Q: What is the target, and where does the binder sit?

A: It is a protein containing an N-terminal MaoC-like dehydratase domain, possibly just that domain. The site is an exposed strand and the helices and loops beside it. Structures and binding changes here all come from computation, not experiment.

Q: The target sequence is MKPELLYSELEVGRTFEPFTFHLTETLVNEYRTALGVWPQSVEESESEGREIAPAGLWGIWGRQAYLRDYTMPGGGILVGQDMEFSAPVFVGDVLNVQATVIEKYENHERKYITIESTAKIDHKLTCGVVRVKAIWPR

The starting 71-residue minibinder is SPYNFRIRIDVEIEDDDDDDDDRFRFRFRVTIEDDDNTFEIIIEEEEDDASDDSTAITIEKILALLYLLIN

The predicted pose of the binder on its target:
Amino acid sequence: MKPELLYSELEVGRTFEPFTFHLTETLVNEYRTALGVWPQSVEESESEGREIAPAGLWGIWGRQAYLRDYTMPGGGILVGQDMEFSAPVFVGDVLNVQATVIEKYENHERKYITIESTAKIDHKLTCGVVRVKAIWPR
Amino acid sequence: SPYNFRIRIDVEIEDDDDDDDDRFRFRFRVTIEDDDNTFEIIIEEEEDDASDDSTAITIEKILALLYLLIN
């Protein structure tokens, strides 16, 4: 099984192995089916006849960036998701993603970690940044 | 979605002074901004517990609703 990613091991500046995320039509359809929520105007989310990828997928590759090789200990609470969209991302695109721990602090006995994942198209064009902030259980 | 667009969802956990039950109150602050505009929504929700996935599910529902409202 994958090792647990413990609070004590998450120092600001730690990076995780980069990976490739494939935004396939199959994945997008599975995502929408699993949520049970479909925008009625998928066509209006298109640009130049291409379908814009759902924003919720930012949370998927954003978390995979540090959870492909590790598990998060049970009992954590997601308390922030911050998404920057800096270039259009379409169904069919391939993203190169890497995560870095950017914030670690304690407040009122809660342990907070923020992990920032940056995605690029073709290793060149930054298309998005996702910052996931969570209360870490241990 | 236009370029240079940001969606931020922050969750604050609130406790009640006379809290004898297992409920937690969450405040979701949704900020949507581009180069010209900032828009903010506050959503409050009570949960039976602060389970691993409860806030994550709420965040995904908020994002889905934002797509419906924009379109």
């Amino acid at each position: 099984m994958k090792p647990e990613l413990l609070y004590s091991e998450l120092e600001v500046g730690r990076t995780f192995e980069p990976f490739t995320f494939h935004l396939t039509e199959t994945l997008v359809n599975e995502y929408r089916t699993a949520l049970g929520v479909w925008p009625q105007s998928v066509e209006e989310s298109e640009s130049e006849g291409r379908e814009i990828a759902p924003a919720g997928l930012w949370g998927i590759w954003g978390r995979q960036a540090y959870l492909r090789d590790y598990t998060m200990p049970g009992g954590g609470i997601l308390v922030g998701q911050d998404m920057e969209f800096s270039a259009p991302v379409f169904v069919g695109d391939v993203l190169n993603v890497q995560a870095t721990v950017i914030e670690k602090y304690e407040n009122h006995e809660r342990k907070y970690i923020t992990i920032e994942s940056t995605a690029k198209i073709d290793h060149k064009l930054t298309c998005g940044v996702v910052r996931v902030k969570a209360i870490w259980p241990r | 979605s236009p370029y240079n667009f940001r969606i931020r969802i922050d969750v604050e956990i609130e406790d009640d002074d006379d809290d004898d039950d297992d409920r937690f109150r969450f405040r979701f602050r949704v900020t949507i901004e581009d180069d010209d505009n900032t828009f903010e929504i506050i959503i409050e929700e009570e949960e039976d517990d602060a389970s691993d996935d409860s806030t994550a599910i709420t965040i995904e529902k908020i994002l889905a609703l934002l797509y419906l409202l924009i379109n």

How do they meet?

A: The binder's first strand pairs backbone to backbone with target Val79, Gln81, Met83 and Phe85. Its helix lies against target Tyr31, Val37, Pro54 and Leu78. Every swap is in the binder, and each design is compared with the parent, the best so far.

Q: What does Pro2Gly + Asp52Arg + Ile59Val do?

A: Computed binding holds level. Helix residue 52 trades a graze of target Gly76 for packing on Gly75. The smaller Val59 still reaches target Leu78 and Gln81, and loop position 2 makes no lasting contact either way.

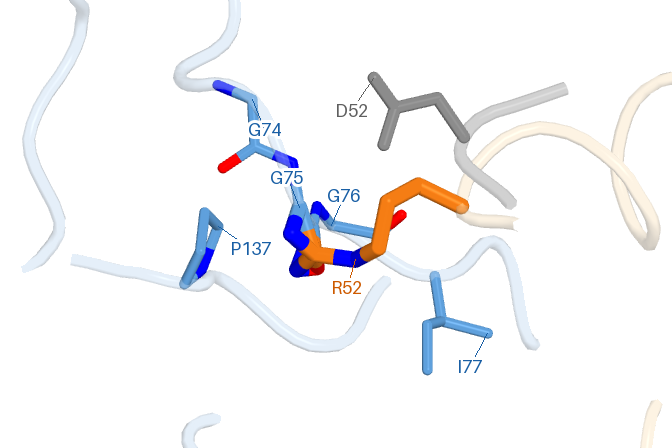
Asp52Arg near target Gly75 and Gly76, with the old side chain gray, the new one orange and target residues blue. These views use one predicted model apiece and draw its polar contacts as dashes; the text counts only contacts that most of the models share.

Q: And Leu68Met?

A: The predicted effect is neutral. This helix residue moves from target Pro39 to Val37, exchanging one nonpolar contact for another.

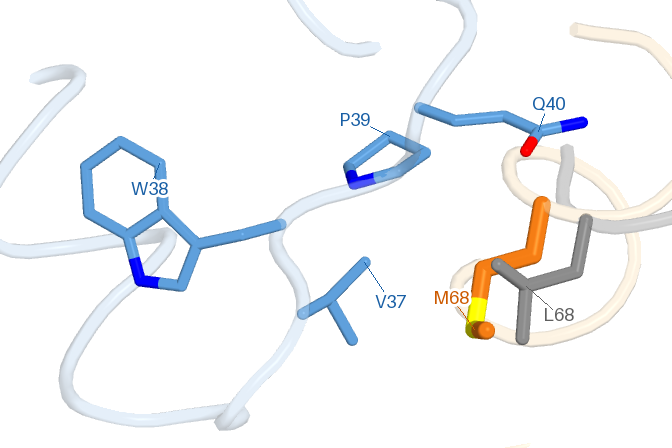
Leu68Met beside target Val37 and Pro39.

Q: Asp52Leu + Leu63Asp?

A: Computed binding goes down. Leu52 finds no stable partner, while Asp63 gives up the helix's packing on target Met83 and only skims Tyr31, Leu35 and Gly56. The binder shifts, and its Thr55 loses a hydrogen bond to target Leu78. A charge in nonpolar surroundings is the likely cause, though the swaps are not separated.

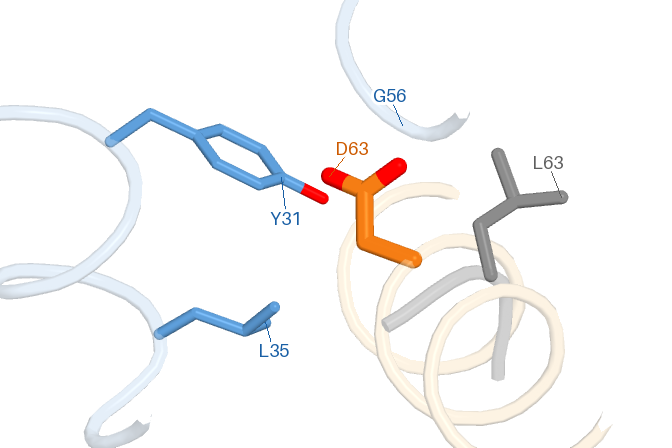
Leu63Asp near target Tyr31, Leu35 and Gly56, with the old binder overlaid on the new pose.

Q: What about Asp52Ser?

A: It ties with the parent by the score. Serine hydrogen-bonds to the backbone of target Gly76 and rests on Ile77, so added contacts need not improve the prediction.

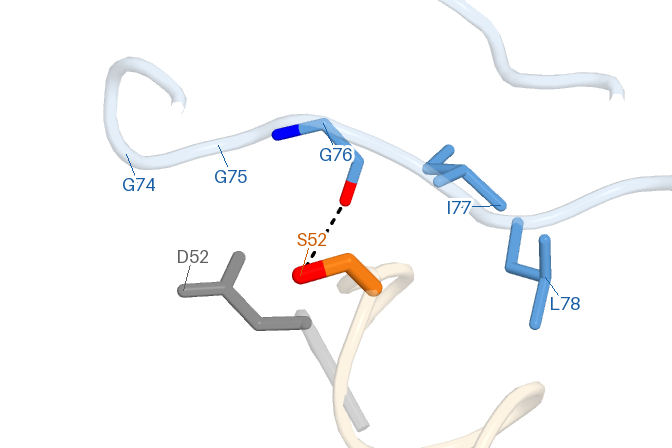
Asp52Ser beside target Gly76 and Ile77.

Q: Ile7Val + Val11Thr + Asn71Gln?

A: This is computed to be strongly unfavorable, with no reliable placement of the binder. In the parent's strand, Ile7 covers target Met83 and Phe85, and Val11 covers Val79. Shortening one and making the other polar may undermine the pairing. Terminal Asn71 hardly met the target.

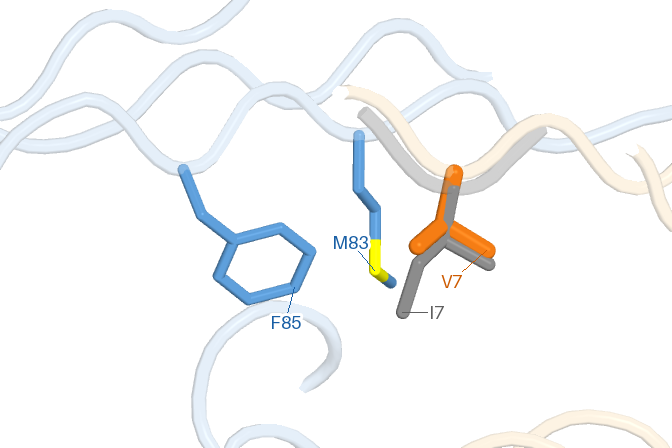
Ile7Val by target Met83 and Phe85.

Q: How does Thr55Val fare?

A: Computed binding stays about the same. The helix gives up a hydrogen bond to the backbone of target Leu78 and packs against that residue instead, apparently an even trade.

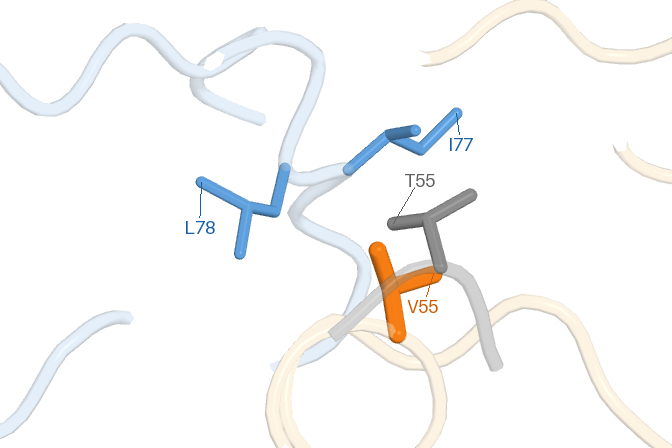
Thr55Val beside target Ile77 and Leu78.

Q: Tyr67Asp?

A: It is predicted to bind more tightly and becomes the parent. Tyrosine leaned on target Pro54; aspartate keeps that contact, adds Ala55 and hydrogen-bonds to its backbone. Target Ala55 lies near the start of a helix, where free backbone NH groups often suit a carboxylate, which may explain the gain.

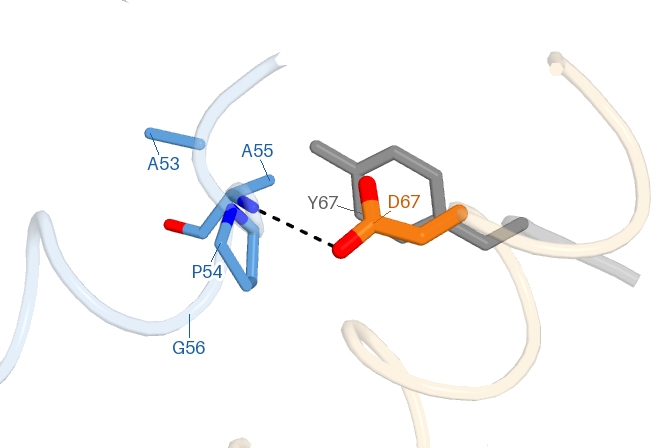
Tyr67Asp beside target Pro54 and Ala55.

Q: Arg6Gly + Val11Tyr?

A: Computed binding drops sharply, and the complex becomes uncertain. Glycine removes the salt bridge to target Asp82 and favors strands poorly, while tyrosine may crowd target Val79. Either could be responsible.

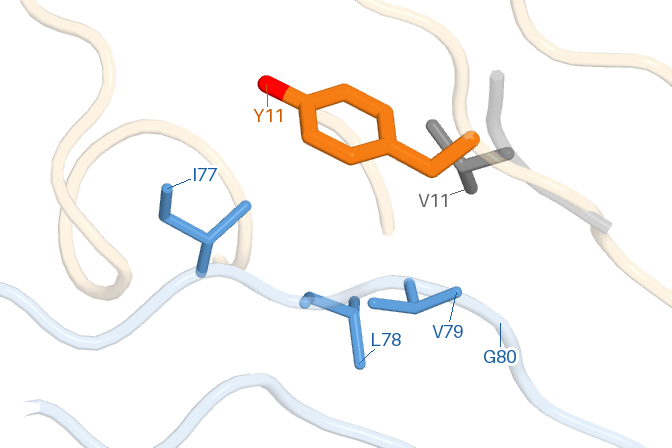
Val11Tyr near target Leu78, Val79 and Gly80.

Q: Phe5Glu + Ile9Leu + Asp67Gln?

A: This design is far inferior by the score and has no dependable pose. The swaps alter the strand residues paired with target Phe85 and Gln81, and remove the carboxylate at target Ala55. Their shares of the loss cannot be told apart.

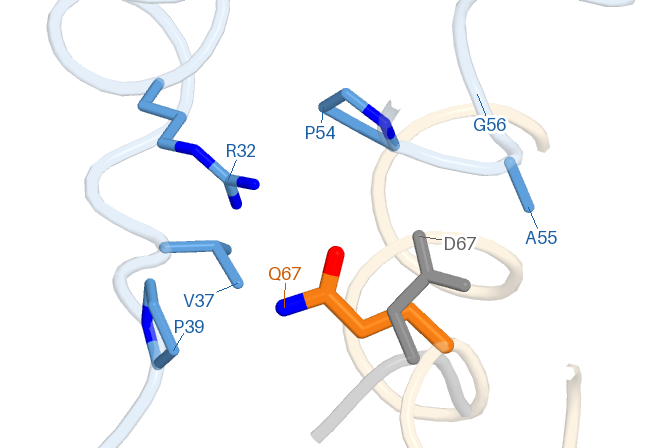
Asp67Gln near target Pro54, Ala55 and Gly56.

Q: What happens with Glu60Phe + Leu68Glu?

A: Predicted binding hardly moves. Phe60 cannot make glutamate's side-chain hydrogen bond to target Tyr31, but bonds through its backbone and spreads over Tyr31, Gly59 and Ile60. Glu68 leaves target Val37 and bonds to the backbone of Gln40. Gains and losses may cancel.

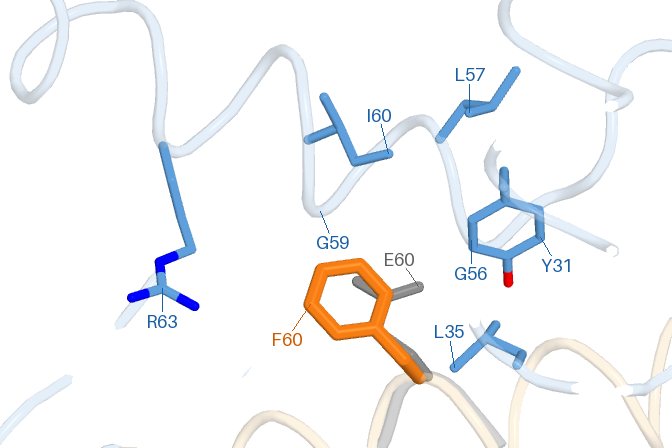
Glu60Phe among target Tyr31, Leu35, Gly56, Gly59 and Ile60.

Q: Tyr3Arg + Arg8Lys + Asn71Arg?

A: The prediction is essentially unchanged. Arg3 surrenders tyrosine's packing on the target loop around Pro88, and Lys8 stays on target Asp82. Arg71 bonds to the backbone of target Glu44 but nears the like charge of Arg32.

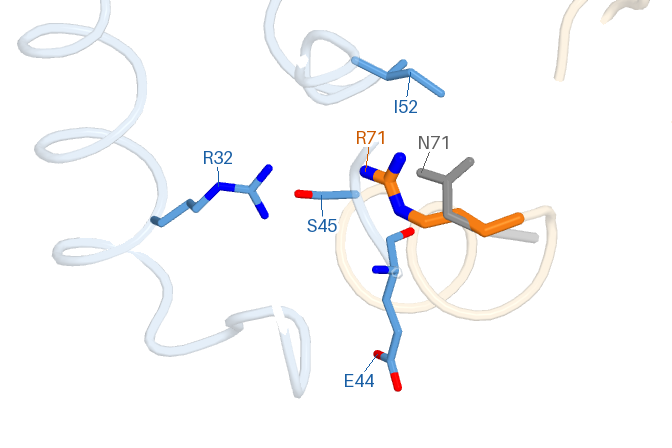
Asn71Arg near target Arg32, Glu44 and Ser45.

Q: Ile7Met + Ser51Leu + Leu68Asn?

A: The score matches the parent's, more or less. Met7 keeps the pairing and packing with target Met83 but loses Phe85. Leu51, in a loop, reaches target Gly75, while Asn68 largely lets go of target Val37 and Pro39.

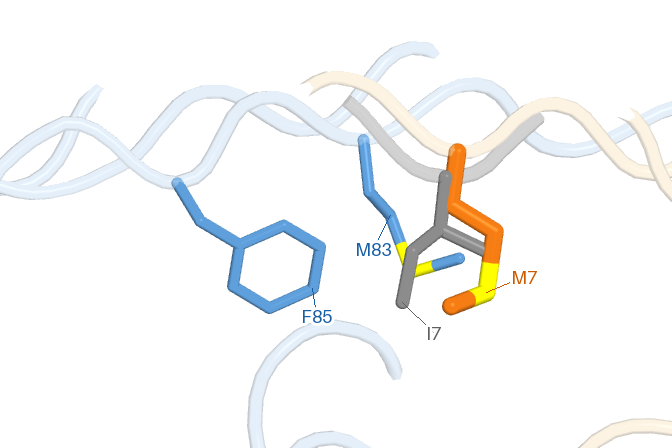
Ile7Met by target Met83 and Phe85.

Q: Arg8Asn + Ala50Lys + Thr55Ile?

A: Computed binding goes up, and all three swaps carry forward. Loop residue Lys50 reaches target Ile77, which alanine missed. Ile55 replaces the hydrogen bond to target Leu78 with packing, and Asn8 loosens its contact with target Asp82. Extra nonpolar contact may help, but valine at 55 was neutral and no single swap can claim the gain.

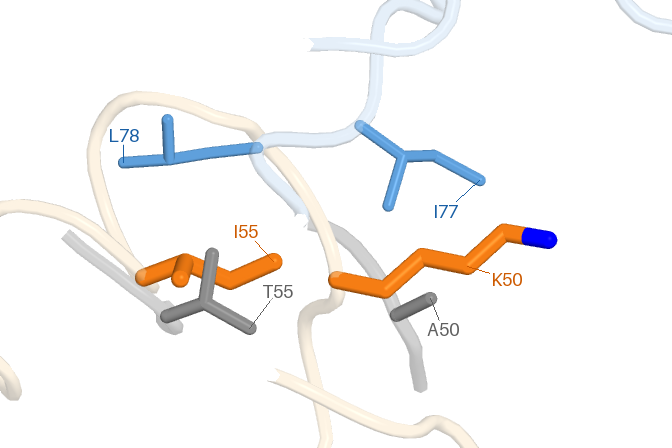
Thr55Ile and Ala50Lys beside target Ile77 and Leu78.

Q: Ile55Lys?

A: The predicted effect is strongly negative. Lysine still lies on target Leu78, but binder Lys50 loses target Ile77 and binder Asp52 loses target Met72. Since threonine, valine and isoleucine all fit, this spot probably prefers a compact, uncharged side chain.

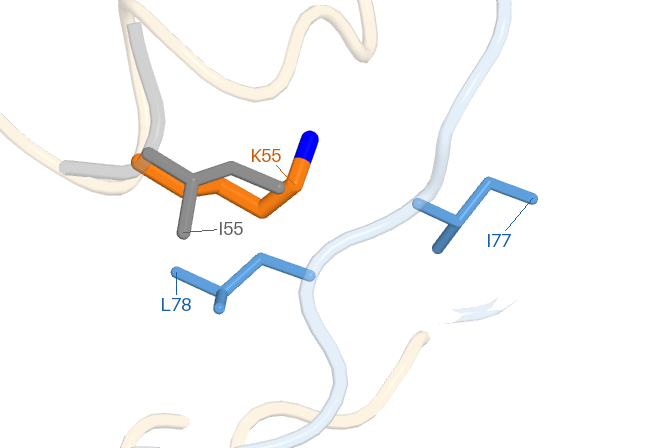
Ile55Lys beside target Ile77 and Leu78.

Q: Ile9Asp?

A: It is predicted to bind far more weakly, with no trustworthy pose. Ile9 pairs with target Gln81 through its backbone, so the contacts alone don't explain this. Aspartate is a poor strand former and may also bury a charge.

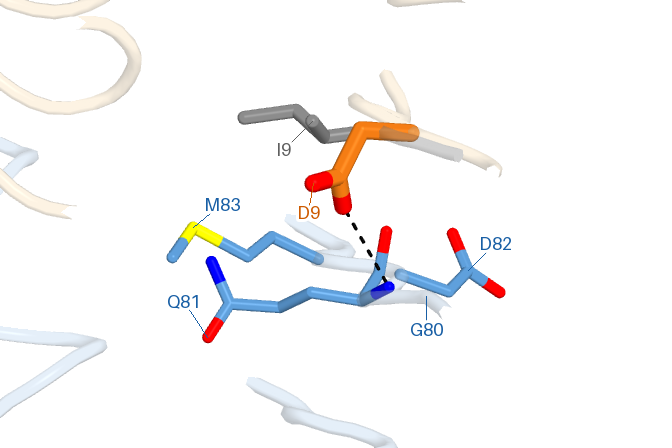
Ile9Asp near target Gly80, Gln81 and Met83.

Q: Asp52Phe + Ile57Leu?

A: The pair is computed to be favorable and makes a new parent. Aspartate rested only on target Met72; phenylalanine also packs against Arg63, Leu78, Val132 and Ala134, and its backbone bonds to Gly76. Helix residue 57 just brushes target Leu35 before and after. The ring filling a mostly nonpolar pocket is the likelier cause, though it is not tested alone.

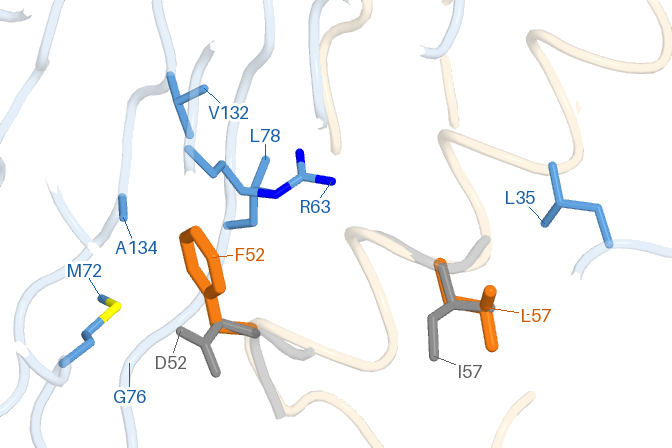
Asp52Phe and Ile57Leu with target Leu35, Arg63, Met72, Leu78, Val132 and Ala134.

Q: Phe5Asn + Asp19Gly?

A: Computed binding is about level, so the parent stays. Asn5 keeps both the pairing and the packing with target Phe85, suggesting the ring is dispensable. Loop position 19 has no persistent target contact.

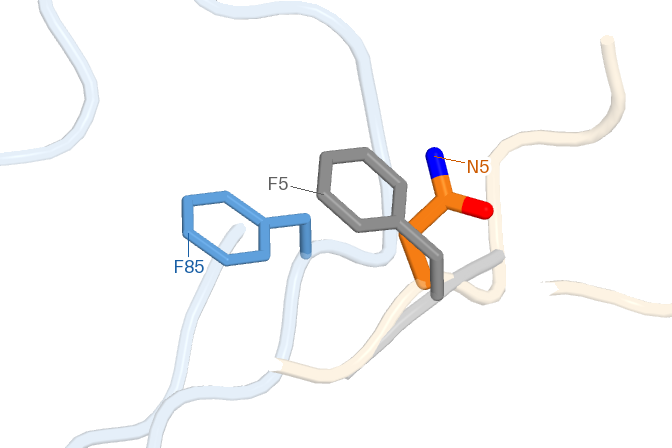
Phe5Asn beside target Phe85.

Q: Which design is best overall?

A: The one carrying Arg8Asn + Ala50Lys + Asp52Phe + Thr55Ile + Ile57Leu + Tyr67Asp. It is far superior to the start by the score, and its interface is confidently predicted.

Its sequence is SPYNFRINIDVEIEDDDDDDDDRFRFRFRVTIEDDDNTFEIIIEEEEDDKSFDSIALTIEKILALLDLLIN

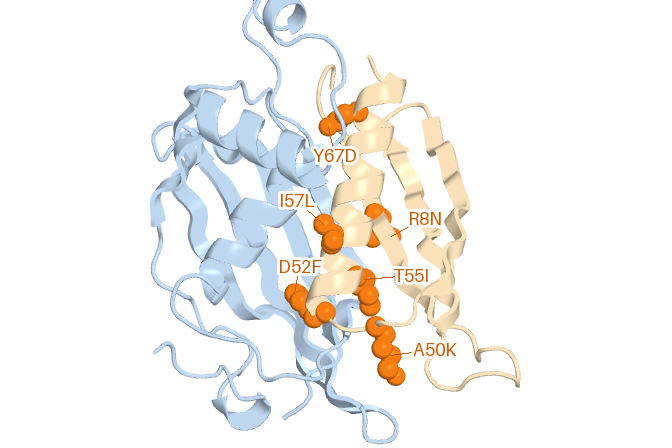
The final complex, target pale blue and binder pale orange, with side chains that differ from the start as orange spheres.

Q: So what does this target want?

A: The predictions favor a binder strand paired along target Val79 to Phe85, with nonpolar side chains at binder positions 7, 9 and 11. The best design also keeps Arg6 opposite target Asp82.

On the binder's helix, they favor an aromatic ring at 52 in the pocket by target Met72 and Val132, a compact uncharged residue at 55 on target Leu78, leucine at 63 against target Met83, and aspartate at 67 for the backbone of target Ala55. Binder positions 3, 5, 60 and 68 appear more forgiving.

Avoid aspartate at 9 and lysine at 55, each predicted to be very costly alone. Aspartate at 63, glycine at 6, and threonine or tyrosine at 11 are also suspect, though each appears only alongside other swaps.